# Mutating an antibody Fv against the RelE toxin

The target is the addiction module toxin RelE from Devosia.

Target sequence: MPGVQKPLSWLTPSISELVDLPKAVRREFGYKLSLLQHGDEQESPDIKRFGEDDRIAHLTKVVVNGADGNTYRLAATVEFEEGIWVIDVFVKKSSSGISTPQKDIERIVRRLKRLKEFRASPEGQKIIQEMKAEYAEAVRFKETTEMPGSKYRRK

Starting Fv, with its heavy chain (HC) and light chain (LC) each numbered sequentially: VH: EVQLVESGAEVVKPGASVKMSCKASGYTLTNTRSHWIKQTPGQGLEWIGAIHTGSGYASYTQKFKVKATLTSDKSSSTAYMQLSSLTSEDSAVYFCARDDDDNWIVIAYWGQGTSVTVSS VL: DIVMTQSPASLTVSLGQRATISCRASKSLGRVLGNSLHWYQQRPGQPPKLLIYLVKRLNSGVPARFNGSGSGTDFTLNIHPVEEEDAATYYCQHQKFRRPTFGSGTKLEIK

A model of the two together, with the target as the first chain:
Amino acid sequence: MPGVQKPLSWLTPSISELVDLPKAVRREFGYKLSLLQHGDEQESPDIKRFGEDDRIAHLTKVVVNGADGNTYRLAATVEFEEGIWVIDVFVKKSSSGISTPQKDIERIVRRLKRLKEFRASPEGQKIIQEMKAEYAEAVRFKETTEMPGSKYRRK
Amino acid sequence: EVQLVESGAEVVKPGASVKMSCKASGYTLTNTRSHWIKQTPGQGLEWIGAIHTGSGYASYTQKFKVKATLTSDKSSSTAYMQLSSLTSEDSAVYFCARDDDDNWIVIAYWGQGTSVTVSS
Amino acid sequence: DIVMTQSPASLTVSLGQRATISCRASKSLGRVLGNSLHWYQQRPGQPPKLLIYLVKRLNSGVPARFNGSGSGTDFTLNIHPVEEEDAATYYCQHQKFRRPTFGSGTKLEIK
């Protein structure tokens, strides 16, 4: 639902990986994740797909360029009805060229497998139902109220 | 250093509306959430809702979705909450709060509170 | 909806001793997911102040005598040694997805 905030969950250790990043980088990820949560990812050219490996081609890549010359990246799923799962946050050093380093691709693949196993588990199914309930409440809220118009800042 | 300054205390009659403000200094009002929290004597803290300053999207608890309206003004770095159709149950201290400017996943900054007294 | 229950509702601790405050969530986010559980201190007449975020991380400027721990549904704030300025009400706060929920609060008094 456009304009309705999707729930977001953090696969361990991705939240710790985020909070350990430079201040300006964390702020930019917050903005771009807000765009993703509201279905406004087209507002930023730095929200894209992984193109490097068929196993992760469907994942969303969020990119932030740091003042230190490094590129910071976040891997998320958006394909699931319940919401968004952040699975990986990492730095790509300026010396690595354009593509995602293979070690980071392999880590993302392993974490995606762990997420799928969790989602299939009884515990994961409970979390999915809770995320769906949160989203349904947000949809009902929008249907009963007008939401302010918005412009997302680009950086 | 982030500082949030809220508007002054309000004494109002039942049925009236009140609009309170929360001015931020030390960083821009964009890319974080402005939260509003109710505190009544003898009760805990109750989250009303938040507005994302970058997108303008607001979210509310079910209890407050009709009672409260959140807005913001980027040019003045000020967030607003309007409470409508006031009753004595709305008498409380209302805090504005903001996410950490570099760790947006946690509420880190709080205003001093706006006291609202609904008196017949 | 998640309910955050704190115990005790109040306690009195001697200067220099240990204060232990518990917070229990009615539901868990699971072992595989990150926990968004935070602790706040509210001194009389003041707004809340962030002490600990993500279960155990000390906020900037918070002394090491504050310690957070826990997992699943059960979380603990420890203060050792307790000092006079620690007299306050303490709140845990859980954020599930996009909605923060505060605990019932625990009032700490120093004797």

Every structure and outcome here is a computed prediction rather than an experimental measurement.

## 1. LC Leu33 to Tyr

In the starting design, our first reference, LC Leu33 of CDR-L1 rests against the target's Trp85, Phe118 and Ile127. What happens when it becomes Tyr?

The design is predicted to bind far worse and is dropped. It cannot be placed reliably on the target, so its contacts are unknown. A long ring with a polar tip may not fit this hydrophobic site.

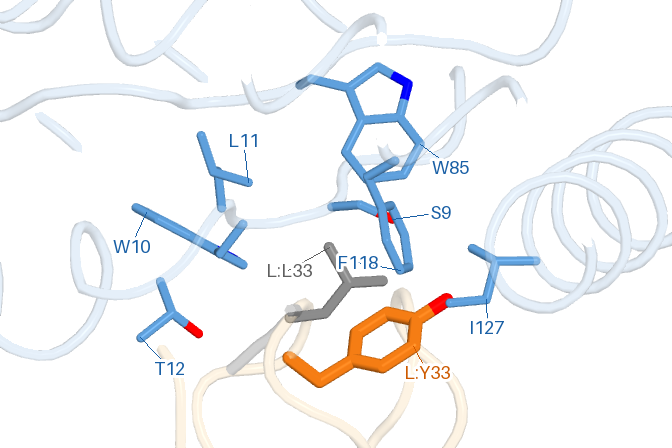
LC Leu33 to Tyr near Trp85, Phe118 and Ile127, with the old side chain gray, the new one orange and target residues blue. Each close-up shows one of several predicted models, with close polar atoms joined by dashes; only those that persist from model to model count as bonds in the text.

## 2. LC Gly34 to Ala

LC Gly34 hydrogen-bonds through its backbone to the target's Trp10 and Thr12. What does adding a methyl group do?

Predicted binding is improved, and this design becomes the reference. Ala keeps those bonds and also touches the target's Trp10 and Ile15. The methyl probably fills a small hydrophobic gap, and it may steady the loop.

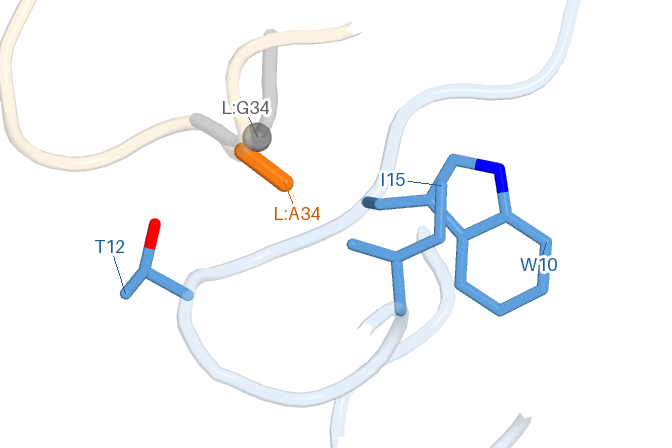
LC Gly34 to Ala beside target Trp10, Thr12 and Ile15.

## 3. HC Asn31 to Ile and LC Arg57 to Leu

HC Asn31 in CDR-H1 touches the target's Tyr31. LC Arg57 in CDR-L2 lies against target Val19 and forms a salt bridge with Asp20. How does making both hydrophobic compare?

The pair is predicted to destabilize the complex severely and is discarded. No dependable binding arrangement emerges. Losing the salt bridge is a plausible cause, but neither mutation is tested alone.

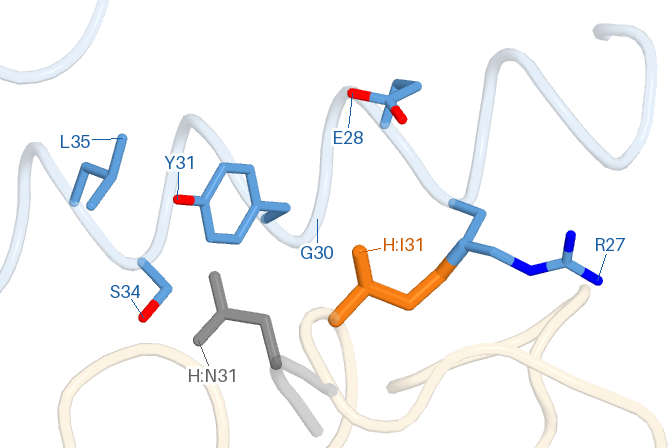
HC Asn31 to Ile near target Gly30, Tyr31 and Ser34.

## 4. HC Tyr57 to His

HC Tyr57 in CDR-H2 contacts the target's Gln5 and Ala138. What follows from changing it to His?

Predicted binding is reduced, so Tyr stays. His keeps target Ala138 and reaches Phe141 but loses Gln5. The smaller, more polar ring may cover this surface less well.

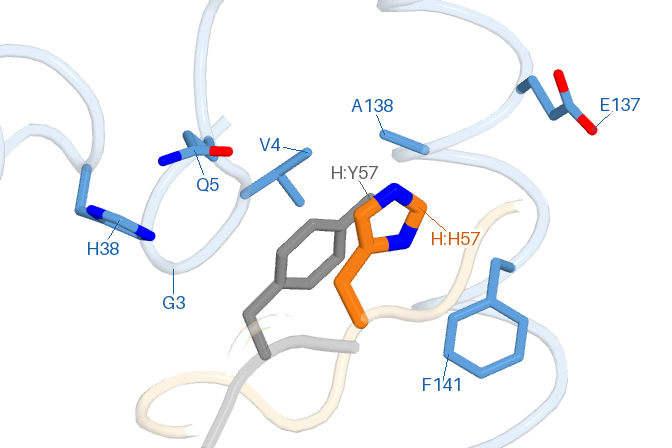
HC Tyr57 to His near target Gln5, Ala138 and Phe141.

## 5. HC Asp102 to Leu

HC Asp102 in CDR-H3 touches the target's Lys23 and pairs with its Arg27. What is the effect of an uncharged Leu?

Predicted binding is essentially unchanged, and the reference stands. Leu gives up the salt bridge and leans on target Arg26. The new packing may offset the lost charge pair.

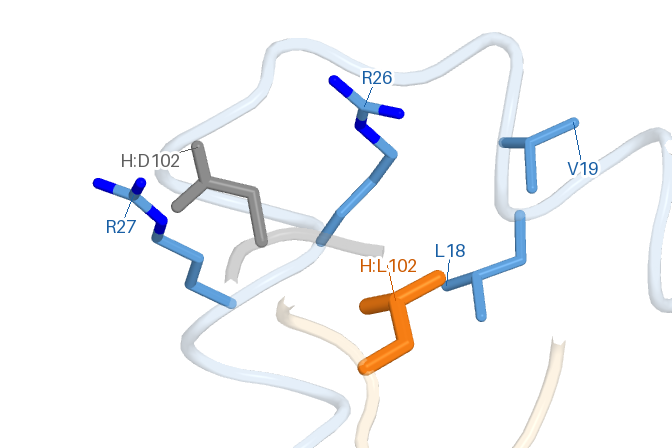
HC Asp102 to Leu near target Arg26 and Arg27, with the old binder overlaid on the new pose.

## 6. HC Gly54 to Tyr and LC Leu33 to Val

HC Gly54 in CDR-H2 has no lasting contact. LC Leu33 meets the target's Trp85, Phe118 and Ile127, and its backbone bonds to Thr12. What if the first grows to Tyr while the second shrinks to Val?

This design is predicted to bind better and becomes the reference. HC Tyr54 reaches the target's Leu35 and His38 and hydrogen-bonds to Asp40, while LC Val33 retains Trp85 and Phe118. The added surface may help, as may a compact side chain where Tyr fared poorly, but the credit cannot be divided.

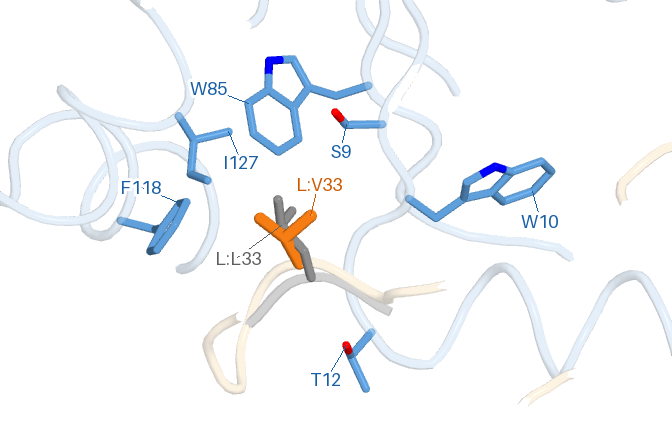
LC Leu33 to Val near target Trp85, Phe118 and Ile127.

## 7. HC Asn103 to Leu and LC Val32 to Phe

HC Asn103 in CDR-H3 only grazes the target's Val19 and Arg26. LC Val32 in CDR-L1 touches target Phe118 and makes backbone hydrogen bonds with Thr12. How do Leu and Phe fare here?

Together they are predicted to stabilize the complex, giving a new reference. HC Leu103 settles against the target's Leu18 and Arg26. LC Phe32 keeps its predecessor's contacts and adds Leu11, Arg114 and Leu115. The binder shifts, and HC Asp101 and Asp102 gain salt bridges. Burying more nonpolar surface likely helps, though either mutation could be responsible.

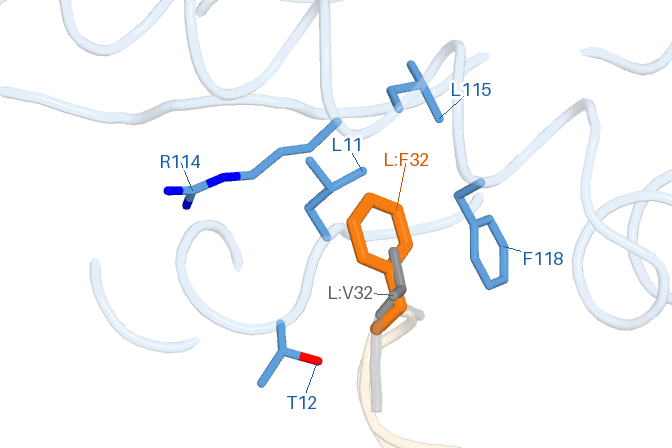
LC Val32 to Phe among target Leu11, Arg114, Leu115 and Phe118.

## 8. LC Arg31 to Phe

LC Arg31 in CDR-L1 bonds to the target's Thr12 through its backbone. What does a Phe at this neighboring position do?

The design is predicted to bind worse and is set aside. Phe keeps the backbone bond and adds packing with target Pro13 and Arg114, so the local contacts do not explain the result. Elsewhere, LC Arg99 loses its salt bridge to target Glu134, which may contribute.

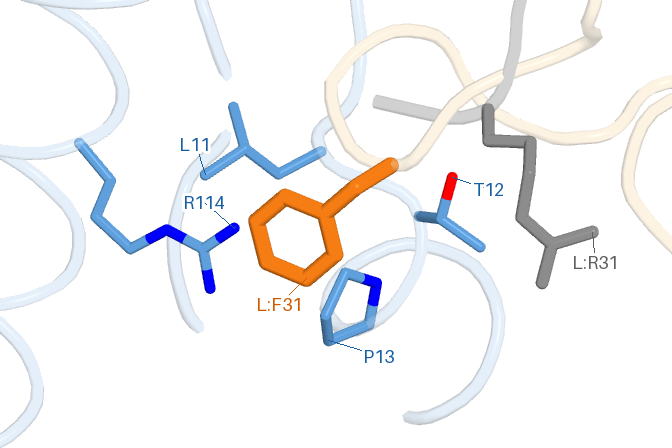
LC Arg31 to Phe near target Thr12, Pro13 and Arg114.

## 9. HC His52 to Tyr and HC Ile105 to Phe

HC His52 in CDR-H2 brushes the target's His38, and HC Ile105 in CDR-H3 sits on its Trp10 and Ile15. What comes of enlarging both?

Predicted binding stays about level, and neither mutation is kept. HC Tyr52 hydrogen-bonds to target Gln5. HC Phe105 keeps Ile15 but trades Trp10 for Leu18 and Val19. Meanwhile, CDR-H3 loses salt bridges to target Lys23 and Arg27, so gains and losses may cancel.

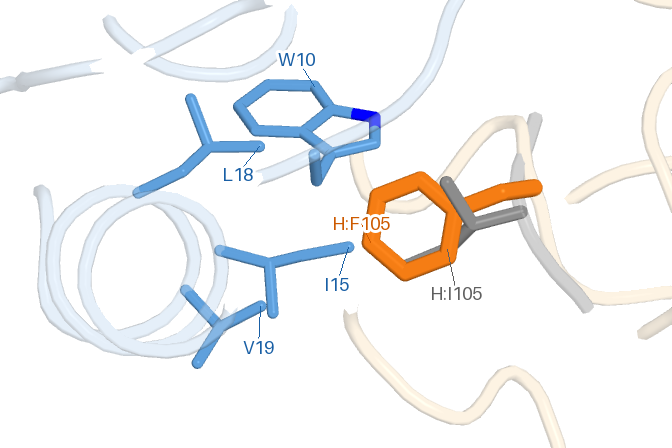
HC Ile105 to Phe near target Trp10, Ile15, Leu18 and Val19.

## 10. HC Asp101 to Asn and LC Phe32 to Leu

HC Asp101 in CDR-H3 pairs with the target's Lys23 and Arg27. LC Phe32 packs against target Leu11, Arg114, Leu115 and Phe118. What happens with Asn and Leu in their places?

Predicted binding is reduced, and the reference holds. The binder moves, HC Asn101 only skims target Arg27, and LC Leu32 no longer reaches Leu115. The missing charge, the smaller hydrophobic group or both could account for the loss.

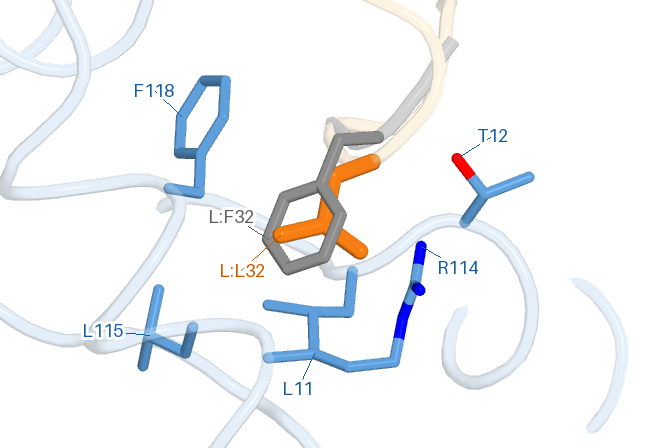
LC Phe32 to Leu near target Leu11, Arg114, Leu115 and Phe118.

## 11. HC Ile105 to Val and LC Arg98 to Thr

HC Ile105 contacts the target's Trp10 and Ile15. LC Arg98 in CDR-L3 engages target Glu134 through a salt bridge and a hydrogen bond to its backbone. What does shortening both do?

The combination is predicted to destabilize the complex and is not retained. HC Val105 loses target Trp10, and LC Thr98 makes only a hydrogen bond to Glu134. The binder also shifts, breaking CDR-H3 salt bridges. Thinner packing or lost charge pairs may be the cause, and this design cannot separate them.

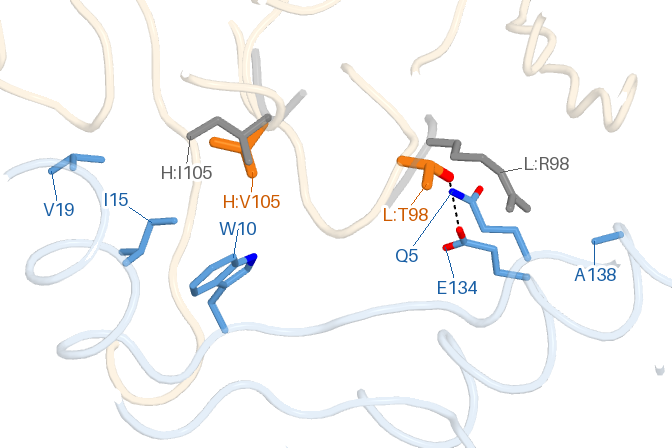
LC Arg98 to Thr and HC Ile105 to Val, with target Glu134, Trp10 and Ile15.

## 12. HC Ser55 to Asn

HC Ser55 in CDR-H2 makes no consistent contact with the target. How does the slightly longer Asn compare?

Predicted binding is about the same, so Ser remains. Asn makes only glancing contact with the target's His38 and Met147, probably too little to matter.

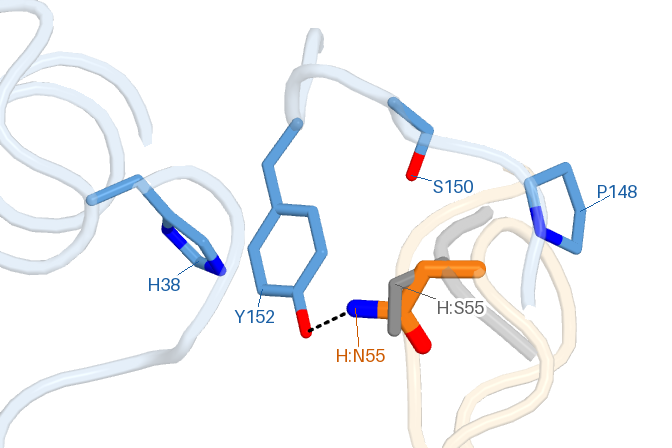
HC Ser55 to Asn near target His38 and Pro148.

## 13. HC Asn31 to Gln and HC Leu103 to Phe

HC Asn31 now just brushes the target's Ser34, while HC Leu103 lies on its Leu18 and Arg26. What results from Gln and Phe at these positions?

The design is predicted to bind worse and is dropped. HC Gln31 gains a hydrogen bond and packing with target Ser34, but HC Phe103 loses Leu18. The flat ring may fit less well than branched Leu, although Gln could share the blame.

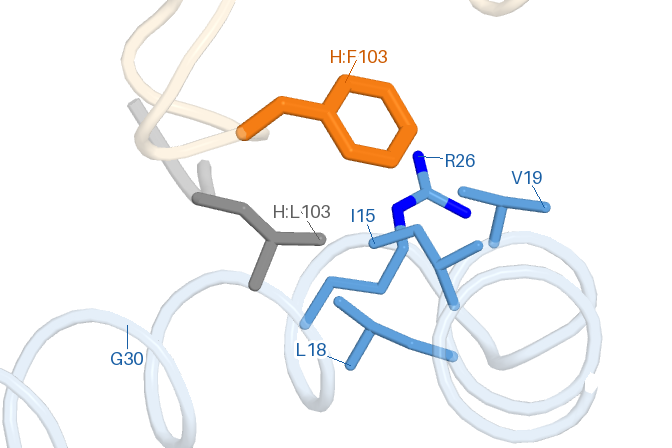
HC Leu103 to Phe near target Leu18 and Arg26.

## 14. LC Phe97 to Tyr and LC Arg99 to Leu

In CDR-L3, LC Phe97 nestles among the target's Pro7, Glu130, Met131 and Glu134. LC Arg99 forms salt bridges with target Glu134 and Glu137. What happens when they become Tyr and Leu?

Predicted binding is reduced, and both original residues stay. LC Tyr97 merely grazes target Glu130, and LC Leu99 holds no steady contact. The hydroxyl may not fit, and Leu cannot pair with acidic side chains. Either could loosen the loop's hold.

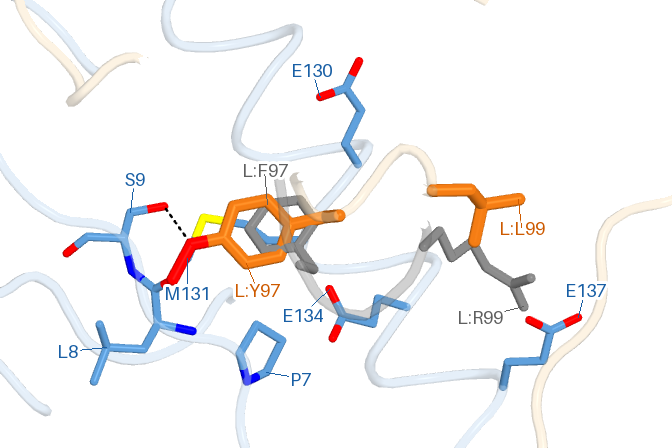
LC Phe97 to Tyr and LC Arg99 to Leu near target Pro7, Glu130, Met131, Glu134 and Glu137.

## 15. LC Arg98 to Ala

LC Arg98 bonds to both the side chain and the backbone of the target's Glu134. What does trimming it to Ala do?

Predicted binding is roughly unchanged, and the reference is kept. Ala loses touch with the target, so these bonds appear dispensable, perhaps because LC Arg99 also pairs with Glu134. This points to HC Ile105 to Val as the likelier cause in design 11, although Thr and Ala need not behave alike.

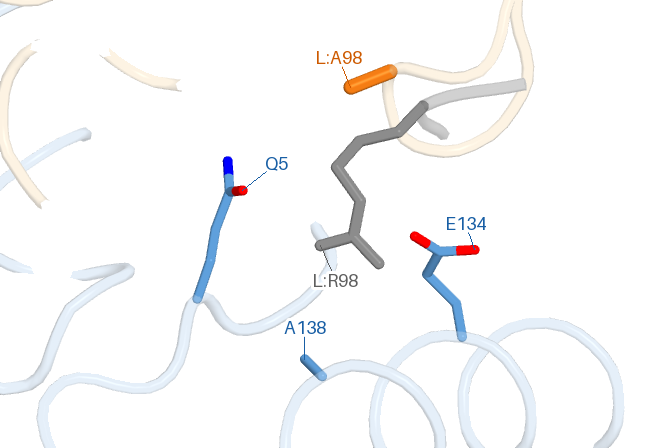
LC Arg98 to Ala near target Gln5, Glu134 and Ala138.

## What the predictions favor

The best overall is design 7, which is predicted to bind far better than the start. It carries HC Gly54 to Tyr, HC Asn103 to Leu, LC Val32 to Phe, LC Leu33 to Val and LC Gly34 to Ala.

Final sequence: VH: EVQLVESGAEVVKPGASVKMSCKASGYTLTNTRSHWIKQTPGQGLEWIGAIHTYSGYASYTQKFKVKATLTSDKSSSTAYMQLSSLTSEDSAVYFCARDDDDLWIVIAYWGQGTSVTVSS VL: DIVMTQSPASLTVSLGQRATISCRASKSLGRFVANSLHWYQQRPGQPPKLLIYLVKRLNSGVPARFNGSGSGTDFTLNIHPVEEEDAATYYCQHQKFRRPTFGSGTKLEIK

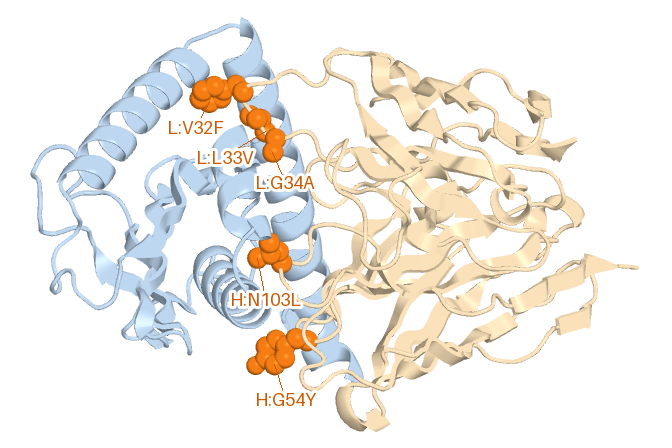
The final complex, with the target pale blue, the binder pale orange and side chains that differ from the start as orange spheres.

The predictions favor a CDR-L1 whose backbone bonds to the target's Trp10 and Thr12, with hydrophobic side chains sized to each site. That means Phe at LC 32 against target Leu11, Arg114, Leu115 and Phe118, compact Val at LC 33 against Trp85, Phe118 and Ile127, and Ala at LC 34 against Trp10 and Ile15. Only the Ala is shown to help by itself.

In CDR-H3, they favor Leu at HC 103 on target Leu18, Ile at HC 105 on Trp10 and Ile15, and Asp at HC 101 facing Lys23 and Arg27. Elsewhere, they support keeping HC Tyr57 on target Ala138 and Phe141, LC Arg57 opposite Asp20, LC Phe97 by Met131, and LC Arg99 opposite Glu134 and Glu137. Much of this rests on paired mutations. HC 55, HC 102 and LC 98 each tolerate the substitution tested alone, so not every modelled salt bridge is needed.

The clearest things to avoid are Tyr at LC 33, Phe at LC 31, His at HC 57, and making HC 31 and LC 57 hydrophobic together.